A tryptophan on one strand of the target, flanked on the sheet by a glutamate, an arginine and a lysine, gave this site its character: a broad aromatic surface among charges. The target was a HicA family toxin from a Bacteroidota type II toxin-antitoxin system, and the binder was a nanobody. Nothing was measured at the bench; every structure and outcome here was computed.

Target sequence: MSPLDGKETLKNLCGKGFKEAPNKSKDHKWIEFWHDGKLTRCRTKFSHNNQEINDYLIREMSRQINLNKKEFVAFAKCTLSQPQYVAILKEKSLV

Starting nanobody: EVQLVESGGGLVQAGGSLRLSCAASGFLSDDRYNYWYRQAPGKEREWVAAINYSGSTYYADSVKGRFTISRDNSKNTVYLQMNSLKPEDTAVYYCNVDDWDDDGDYRDYWGQGTQVTVSS

Here is the predicted structure of the unmutated complex.
């Protein structure tokens, strides 16, 4: 897969219901998905430098937010919407 | 393999307090999150509180100001202090750990639950 821009991906996910967790670690920061005012267990981490997201990171990050790689790339590029993401999570009984 | 064991549930009158404990056996990474959920009869399980990897706490609106989550890493135990209990708080309370280790392996652990019953 073509790599994703880290800063843009972070911005796009945070525009679709993710929030940065407080008290970031030294090497990375977590973002956490919120739905209907409730914290979910869907979370993924970014480097503090917002490094490029290569195919390895796409695989890891997609698993962390309960998407396959194609869905993750679509979500990062805003071709998969927040309501579509919520629908996927509902099918998995995660929300 | 990690086991989670909840304790501290029971019958309490409205306005009373209970302290739940969730003891974990085995290794959990520094990136783990600890959660409390509850499920009343005939209802879906709902999130109550969480404590993140660095100790920051989160609460559902229905329990804010009444419940406090805490963690003692030396005892591998998470607590839920429940004050000003209401009949609506009656449920089985479950602790949960989700843990992404350094190798990228996901581990999702649930306790067996502890009953909390709040009489009017």
């Amino acid at each position: 897969m073509s790599p994703l821009d880290g800063k843009e991906t972070l911005k796009n996910l945070c525009g679709k219901g993710f929030k940065e967790a407080p008290n970031k670690s030294k090497d990375h920061k977590w973002i956490e998905f919120w739905h209907d005012g409730k914290l979910t267990r869907c979370r993924t981490k970014f480097s503090h430098n917002n490094q490029e997201i290569n195919d390895y990171l796409i695989r890891e990050m997609s698993r962390q937010i309960n998407l396959n790689k194609k869905e993750f790339v679509a979500f990062a590029k805003c071709t998969l919407s927040q309501p579509q993401y919520v629908a996927i999570l509902k099918e998995k009984s995660l929300v | 393999e990690v086991q989670l064991v909840e304790s501290g549930g029971g019958l309490v009158q409205a306005g009373g307090s209970l302290r739940l404990s969730c003891a974990a056996s085995g290794f959990l990474s520094d990136d783990r999150y600890n959660y409390w959920y509850r499920q009343a009869p005939g209802k879906e399980r709902e999130w109550v509180a969480a404590i993140n990897y660095s100790g920051s706490t989160y609460y559902a609106d229905s329990v804010k100001g009444r419940f406090t989550i805490s963690r003692d890493n030396s005892k591998n135990t998470v607590y839920l202090q429940m004050n000003s209990l209401k009949p609506e708080d009656t449920a089985v309370y479950y602790c949960n750990v989700d843990d992404w280790d350094d190798d990228g392996d996901y581990r999702d652990y649930w306790g067996q639950g502890t009953q909390v019953t709040v009489s009017s």

Numbering runs sequentially along each chain, without an antibody scheme. In the starting model, the binder's CDR1 lay across that tryptophan, W30, and the target's E32, R41, R43 and K45. CDR2 met the target loop from P22 to S25, CDR3 reached from the arginines to helix residues R63 and Q64, and framework W47 rested on the target's W34, K38 and L39. Each trial was built on, and compared with, the best design so far, the current lead.

## Trial 1: Y53L

With Y53L in CDR2, the target was predicted to be engaged far worse than by the starting design. The tyrosine had hydrogen-bonded to the backbone of target N23 and S25 while lying against K24, S25 and W30. The variant could not be placed reliably. Leucine has neither hydroxyl nor flat ring, and either loss may have mattered.

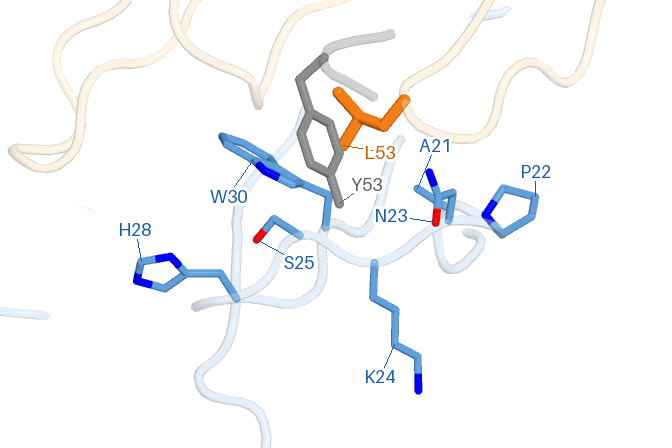
Y53L beside target N23, K24, S25 and W30, with the old side chain gray, the new one orange and target residues blue. Dashes in these pictures mark polar contacts in a single prediction; the description keeps to bonds found in a majority of the models.

## Trial 2: D31G

According to the model, D31G in CDR1 sharply decreased binding. The aspartate had formed a salt bridge with target K45, hydrogen-bonded to H28 and W30, and leaned on W30. Glycine kept only the backbone hydrogen bond to R43. Binder Y35 also slipped off target R41, and new hydrogen bonds to R41 and the K24 backbone evidently did not compensate.

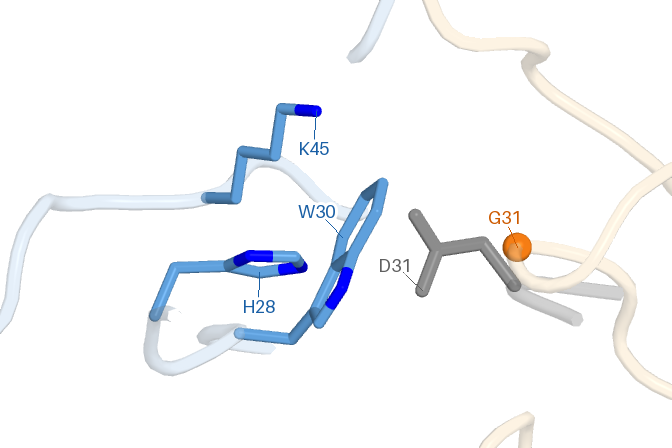
D31G with target H28, W30 and K45.

## Trial 3: W100Q/G104S

In the presence of W100Q/G104S, both in CDR3, predicted binding appeared essentially unaffected, and the pair was not kept. The tryptophan had covered target W30, R63 and Q64; glutamine lay against W30, R43 and Q64 and hydrogen-bonded to Q64. Serine preserved the backbone bond from position 104 to R63. Binder Y35 and Y37 gained contacts along target L39 to R41, while binder D31 lost its hydrogen bonds to H28 and W30. The large ring seemed dispensable, though gains and losses may have cancelled.

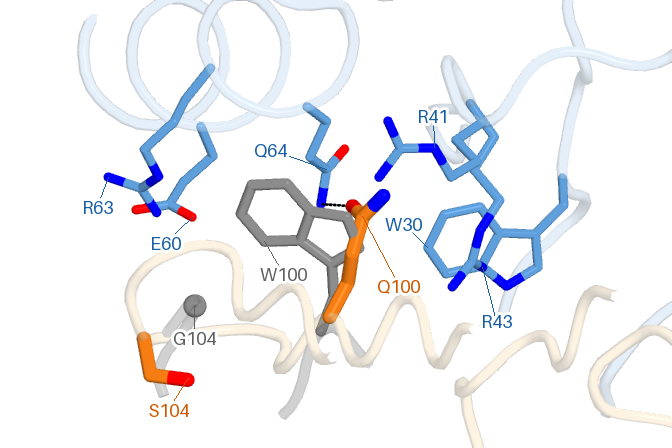
W100Q/G104S with target W30, R43, R63 and Q64.

## Trial 4: S29T/R32E

With S29T/R32E in CDR1, modelled engagement was much poorer than for the current lead, and no dependable complex emerged. Binder S29 had made no stable contact and binder R32 only grazed target R43, so direct contacts did not explain this. The charge reversal or the branched threonine may have disturbed the loop.

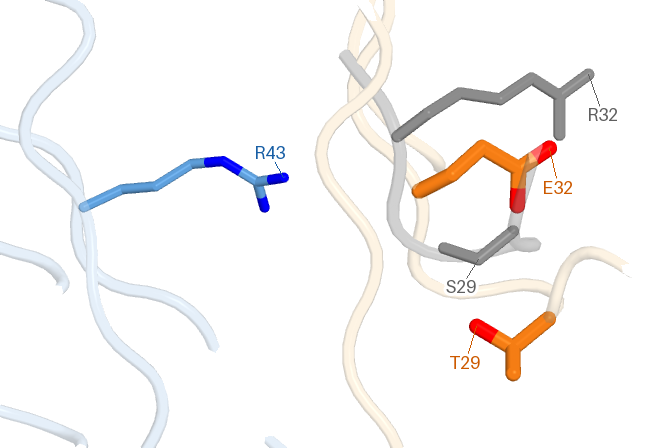
S29T/R32E near target R43.

## Trial 5: Y33V/S54D

The model had Y33V/S54D greatly weakening binding, leaving the nanobody's position uncertain. In CDR1, Y33 had hydrogen-bonded to target E32 and lain against E32 and R43; in CDR2, S54 had touched target N23. Valine lacks the tyrosine's reach and hydroxyl, which made it the likelier culprit, but the new carboxylate could also have contributed.

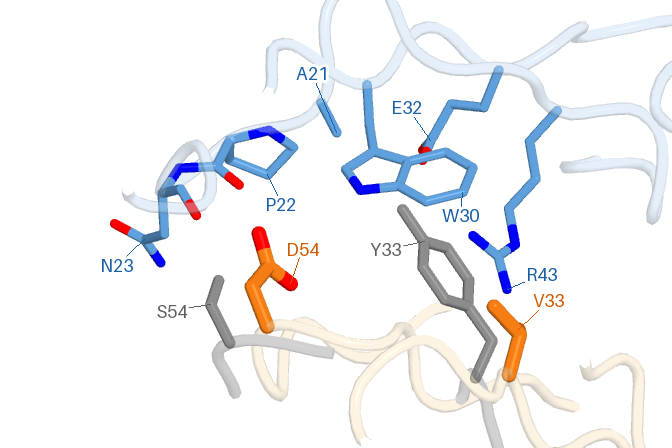
Y33V/S54D with target N23, E32 and R43.

## Trial 6: Y35Q

In the presence of Y35Q in CDR1, computed binding appeared severely diminished, with no trustworthy pose. The tyrosine had rested against target R41. An aromatic face is a good partner for arginine, and a flexible glutamine presumably could not provide the same support.

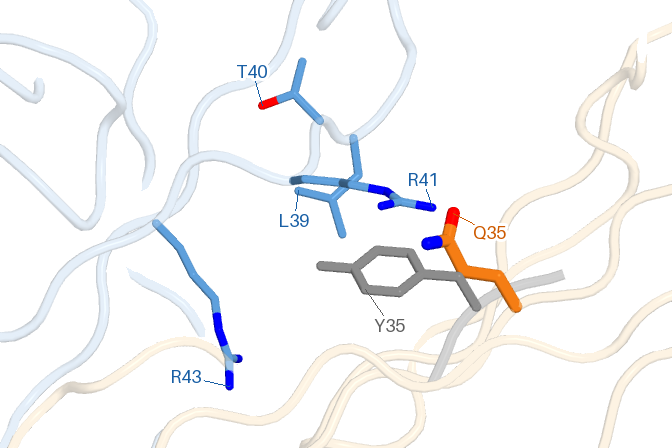
Y35Q with target L39, T40, R41 and R43.

## Trial 7: D98N

With D98N in CDR3, the target was predicted to be engaged better, and the variant became the current lead. The aspartate had held target R43 through a salt bridge and a backbone hydrogen bond. Asparagine kept the backbone bond and replaced the salt bridge with a neutral hydrogen bond. Binder Y35 gained packing on target L39 and a hydrogen bond to the T40 backbone, and framework Y37 bonded to R41, although binder G104 let go of R63. An amide costs less to bury than a carboxylate, which may have allowed a better seating.

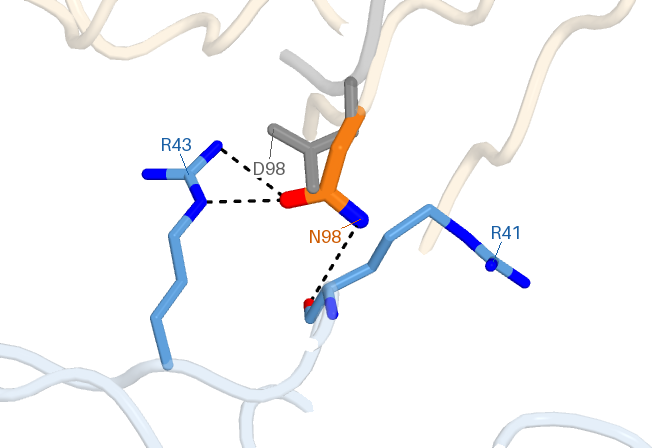
D98N with target R41 and R43.

## Trial 8: N52K

According to the model, N52K in CDR2 reduced binding drastically, and the complex lost definition. The asparagine had only brushed target A21, P22 and E32. Lysine might have been expected to pair with E32, but its length may have crowded a spot where binder Y33 and Y58 already met that glutamate.

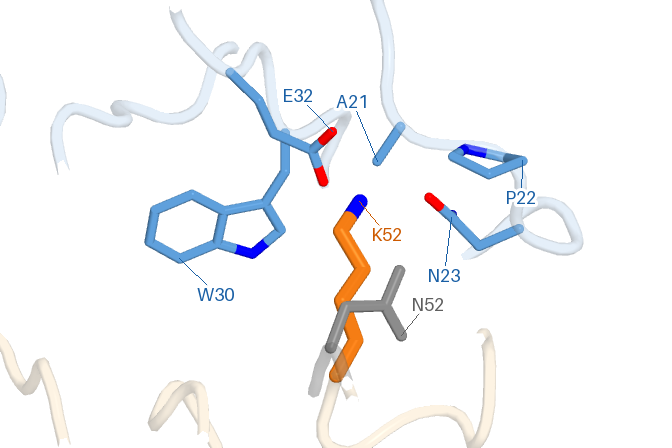
N52K, laid onto the earlier design's pose, with target A21, P22 and E32.

## Trial 9: Y33R

In the presence of Y33R, predicted binding appeared much diminished, and no convincing pose was found. Arginine could in principle replace the CDR1 tyrosine's hydrogen bond to target E32, but would bring a positive charge beside target R43. Taken with the valine variant, this suggested a need for the neutral ring lying against both.

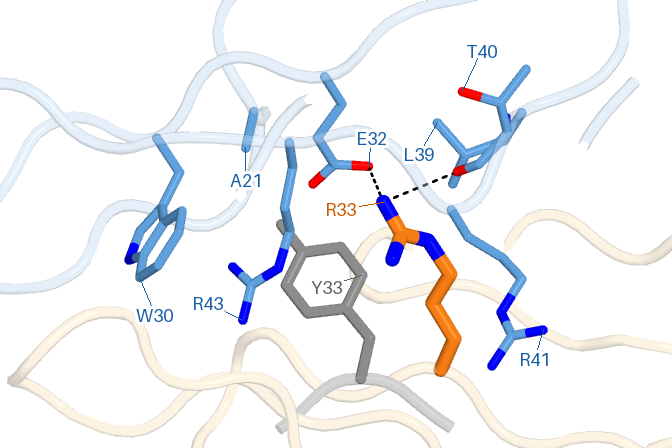
Y33R with target W30, E32 and R43.

## Trial 10: R32W

With R32W in CDR1, computed engagement fell far below that of the current lead, and placement was unreliable. This single substitution showed that binder R32 mattered despite its slight contact with target R43. The interface offered no clear reason; a role within the nanobody was possible.

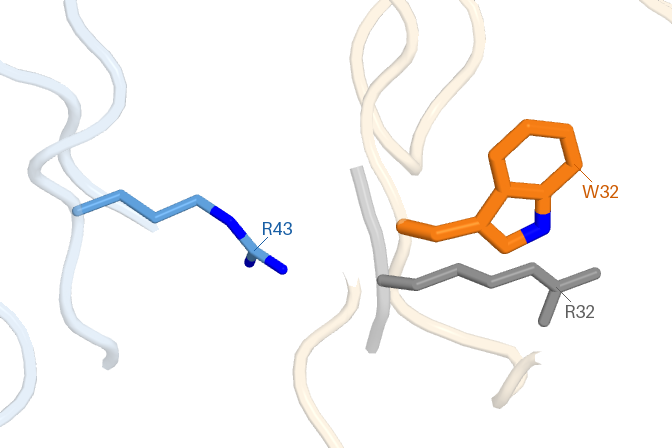
R32W near target R43.

## Trial 11: R32Y

The model likewise had R32Y strongly decreasing binding, again without a settled pose. Acidic and aromatic replacements had now all fared badly, the acidic one alongside S29T. Perhaps binder R32 organized the aspartate-rich CDR1 and CDR3, though its glancing contact with target R43 could not establish that.

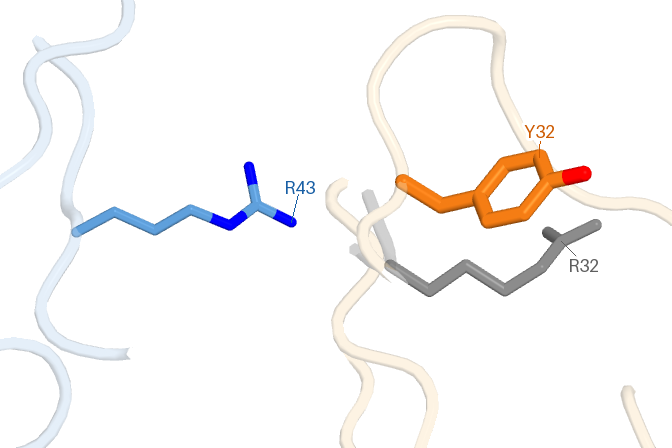
R32Y near target R43.

## Trial 12: Y58R

In the presence of Y58R in CDR2, modelled binding appeared greatly diminished, and the docking became uncertain. The tyrosine had nestled among target P22, E32, W34 and L39, with a hydrogen bond to E32. That largely nonpolar niche probably suited a ring better than a charged chain, even one complementary to the glutamate.

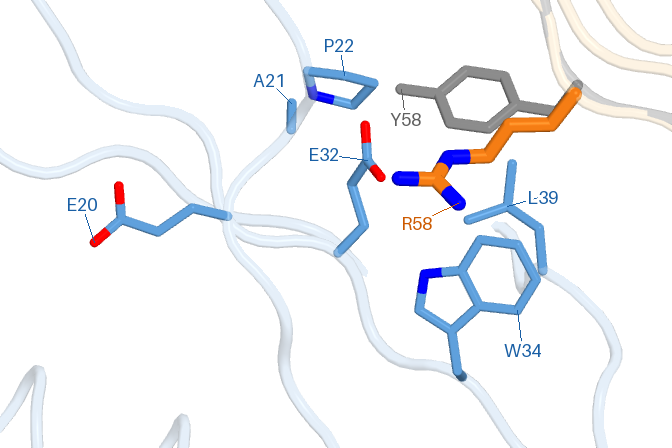
Y58R, laid onto the earlier design's pose, with target P22, E32, W34 and L39.

## Trial 13: W100I

With W100I in CDR3, the target was predicted to be engaged better than by the current lead, so the substitution joined D98N. Isoleucine packed against target W30, R43 and Q64, just as tryptophan had in that lead, so the contacts did not explain the gain. A more compact side chain may have fitted more easily, consistent with the earlier tolerance of glutamine.

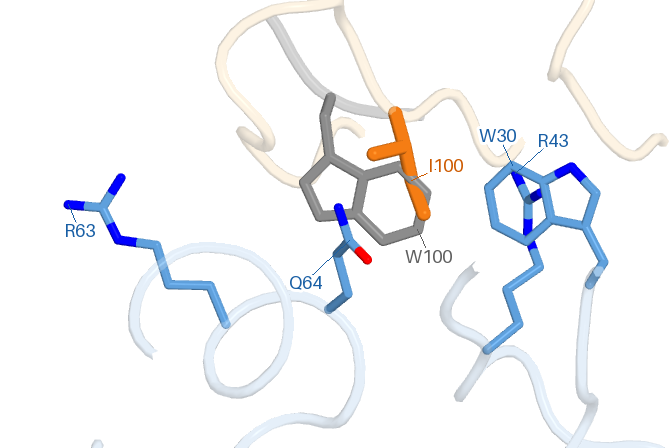
W100I with target W30, R43 and Q64.

## Trial 14: Y33R

According to the model, Y33R again decreased binding steeply, this time in the D98N/W100I background. No reliable complex formed once the tyrosine's contacts with target E32 and R43 were given up. The change at binder position 100 had apparently not relaxed the need for that ring.

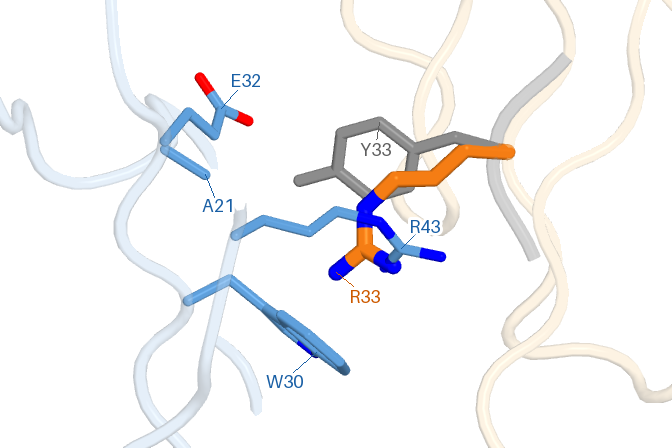
Y33R, laid onto the earlier design's pose, with target W30, E32 and R43.

## Trial 15: D108W

In the presence of D108W in CDR3, predicted binding appeared heavily diminished. The aspartate had sat against target R41 in a salt bridge, whereas tryptophan scarcely reached it. Binder Y37 and W110 also lost their hold on R41, and a new hydrogen bond from binder N52 to the target's P22 backbone did not make up for it. The carboxylate probably held the arginine in place for its aromatic partners.

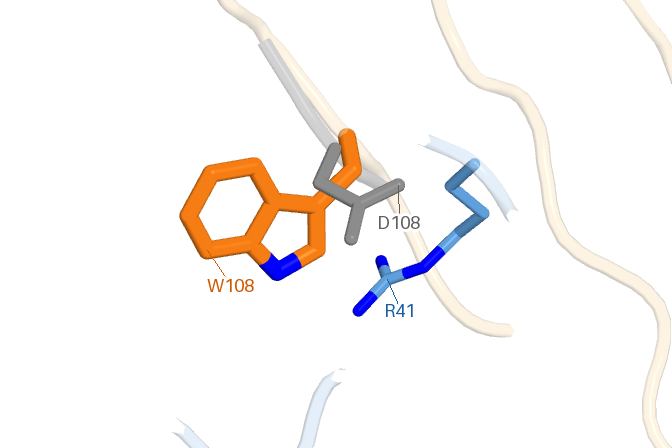
D108W with target R41.

## Trial 16: Y35V/I100V

With Y35V/I100V, expected engagement was far worse than for the current lead, and no firm pose remained. Binder Y35 had spanned target L39, T40 and R41 and bonded to the T40 backbone; I100 had touched target W30, R43 and Q64. Both substitutions shortened side chains. The earlier Y35Q result pointed toward the lost tyrosine, but the effects were not separated.

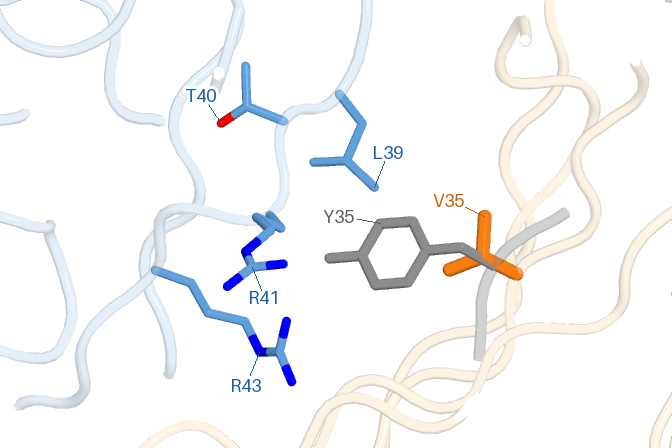
Y35V with target L39, T40 and R41.

## Trial 17: D99P

The model had D99P in CDR3 cutting binding substantially, with no credible placement. The aspartate had only skimmed target R43, but it sat between binder N98 and I100, both of which engaged that arginine. Proline restricts the backbone and removes its amide hydrogen, so it may have displaced these neighbours.

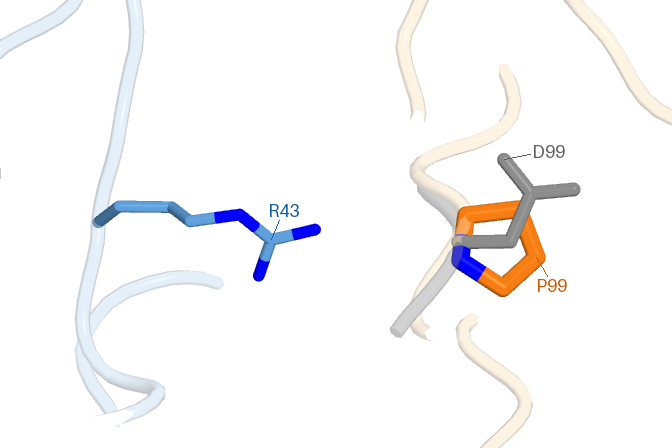
D99P near target R43.

## Trial 18: S54G/S56F

In the presence of S54G/S56F in CDR2, predicted binding appeared enhanced, and both substitutions were kept. Position 54 stayed in light contact with target N23. Position 56 exchanged a hydrogen bond to N23 for packing on target P22, while binder N52 picked up a hydrogen bond to N23. Aromatic rings stack well on proline, and glycine may have eased the turn, but neither substitution was tested alone.

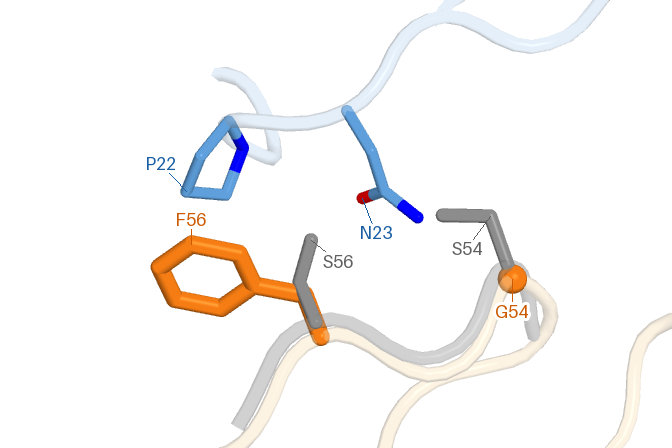
S54G/S56F with target P22 and N23.

## The final design

The best design carried S54G/S56F/D98N/W100I. It was predicted to bind far better than the starting nanobody, with a confidently modelled interface.

Final nanobody: EVQLVESGGGLVQAGGSLRLSCAASGFLSDDRYNYWYRQAPGKEREWVAAINYGGFTYYADSVKGRFTISRDNSKNTVYLQMNSLKPEDTAVYYCNVNDIDDDGDYRDYWGQGTQVTVSS

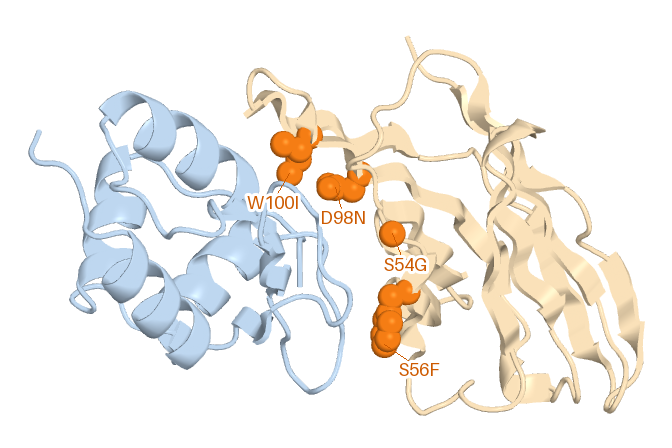
The whole final complex, with the target pale blue, the binder pale orange and side chains that differ from the start shown as orange spheres.

## What this target wanted

The predictions favored tyrosines at binder positions 33, 35, 53 and 58, each combining packing with hydrogen bonding: Y33 and Y58 at target E32, Y35 along L39 to R41, and Y53 at the N23 to S25 loop. Framework W47 covered target W34, K38 and L39.

Acids were favored at binder position 31, facing target K45, and at 108, facing R41 alongside binder Y37 and W110. Target R43 was better served by a neutral amide at 98, and the patch of W30, R43 and Q64 by isoleucine at 100. Phenylalanine at 56, against target P22, was favored together with glycine at 54. Binder D105 and Y106 completed the interface at target R63 and Q64, though neither was tested.

The predictions argued against shrinking the key tyrosines, introducing long cations near target E32, removing the acids at binder 31 and 108, or putting proline at 99. They also favored keeping binder R32, which made little contact with the target yet tolerated none of the replacements tried.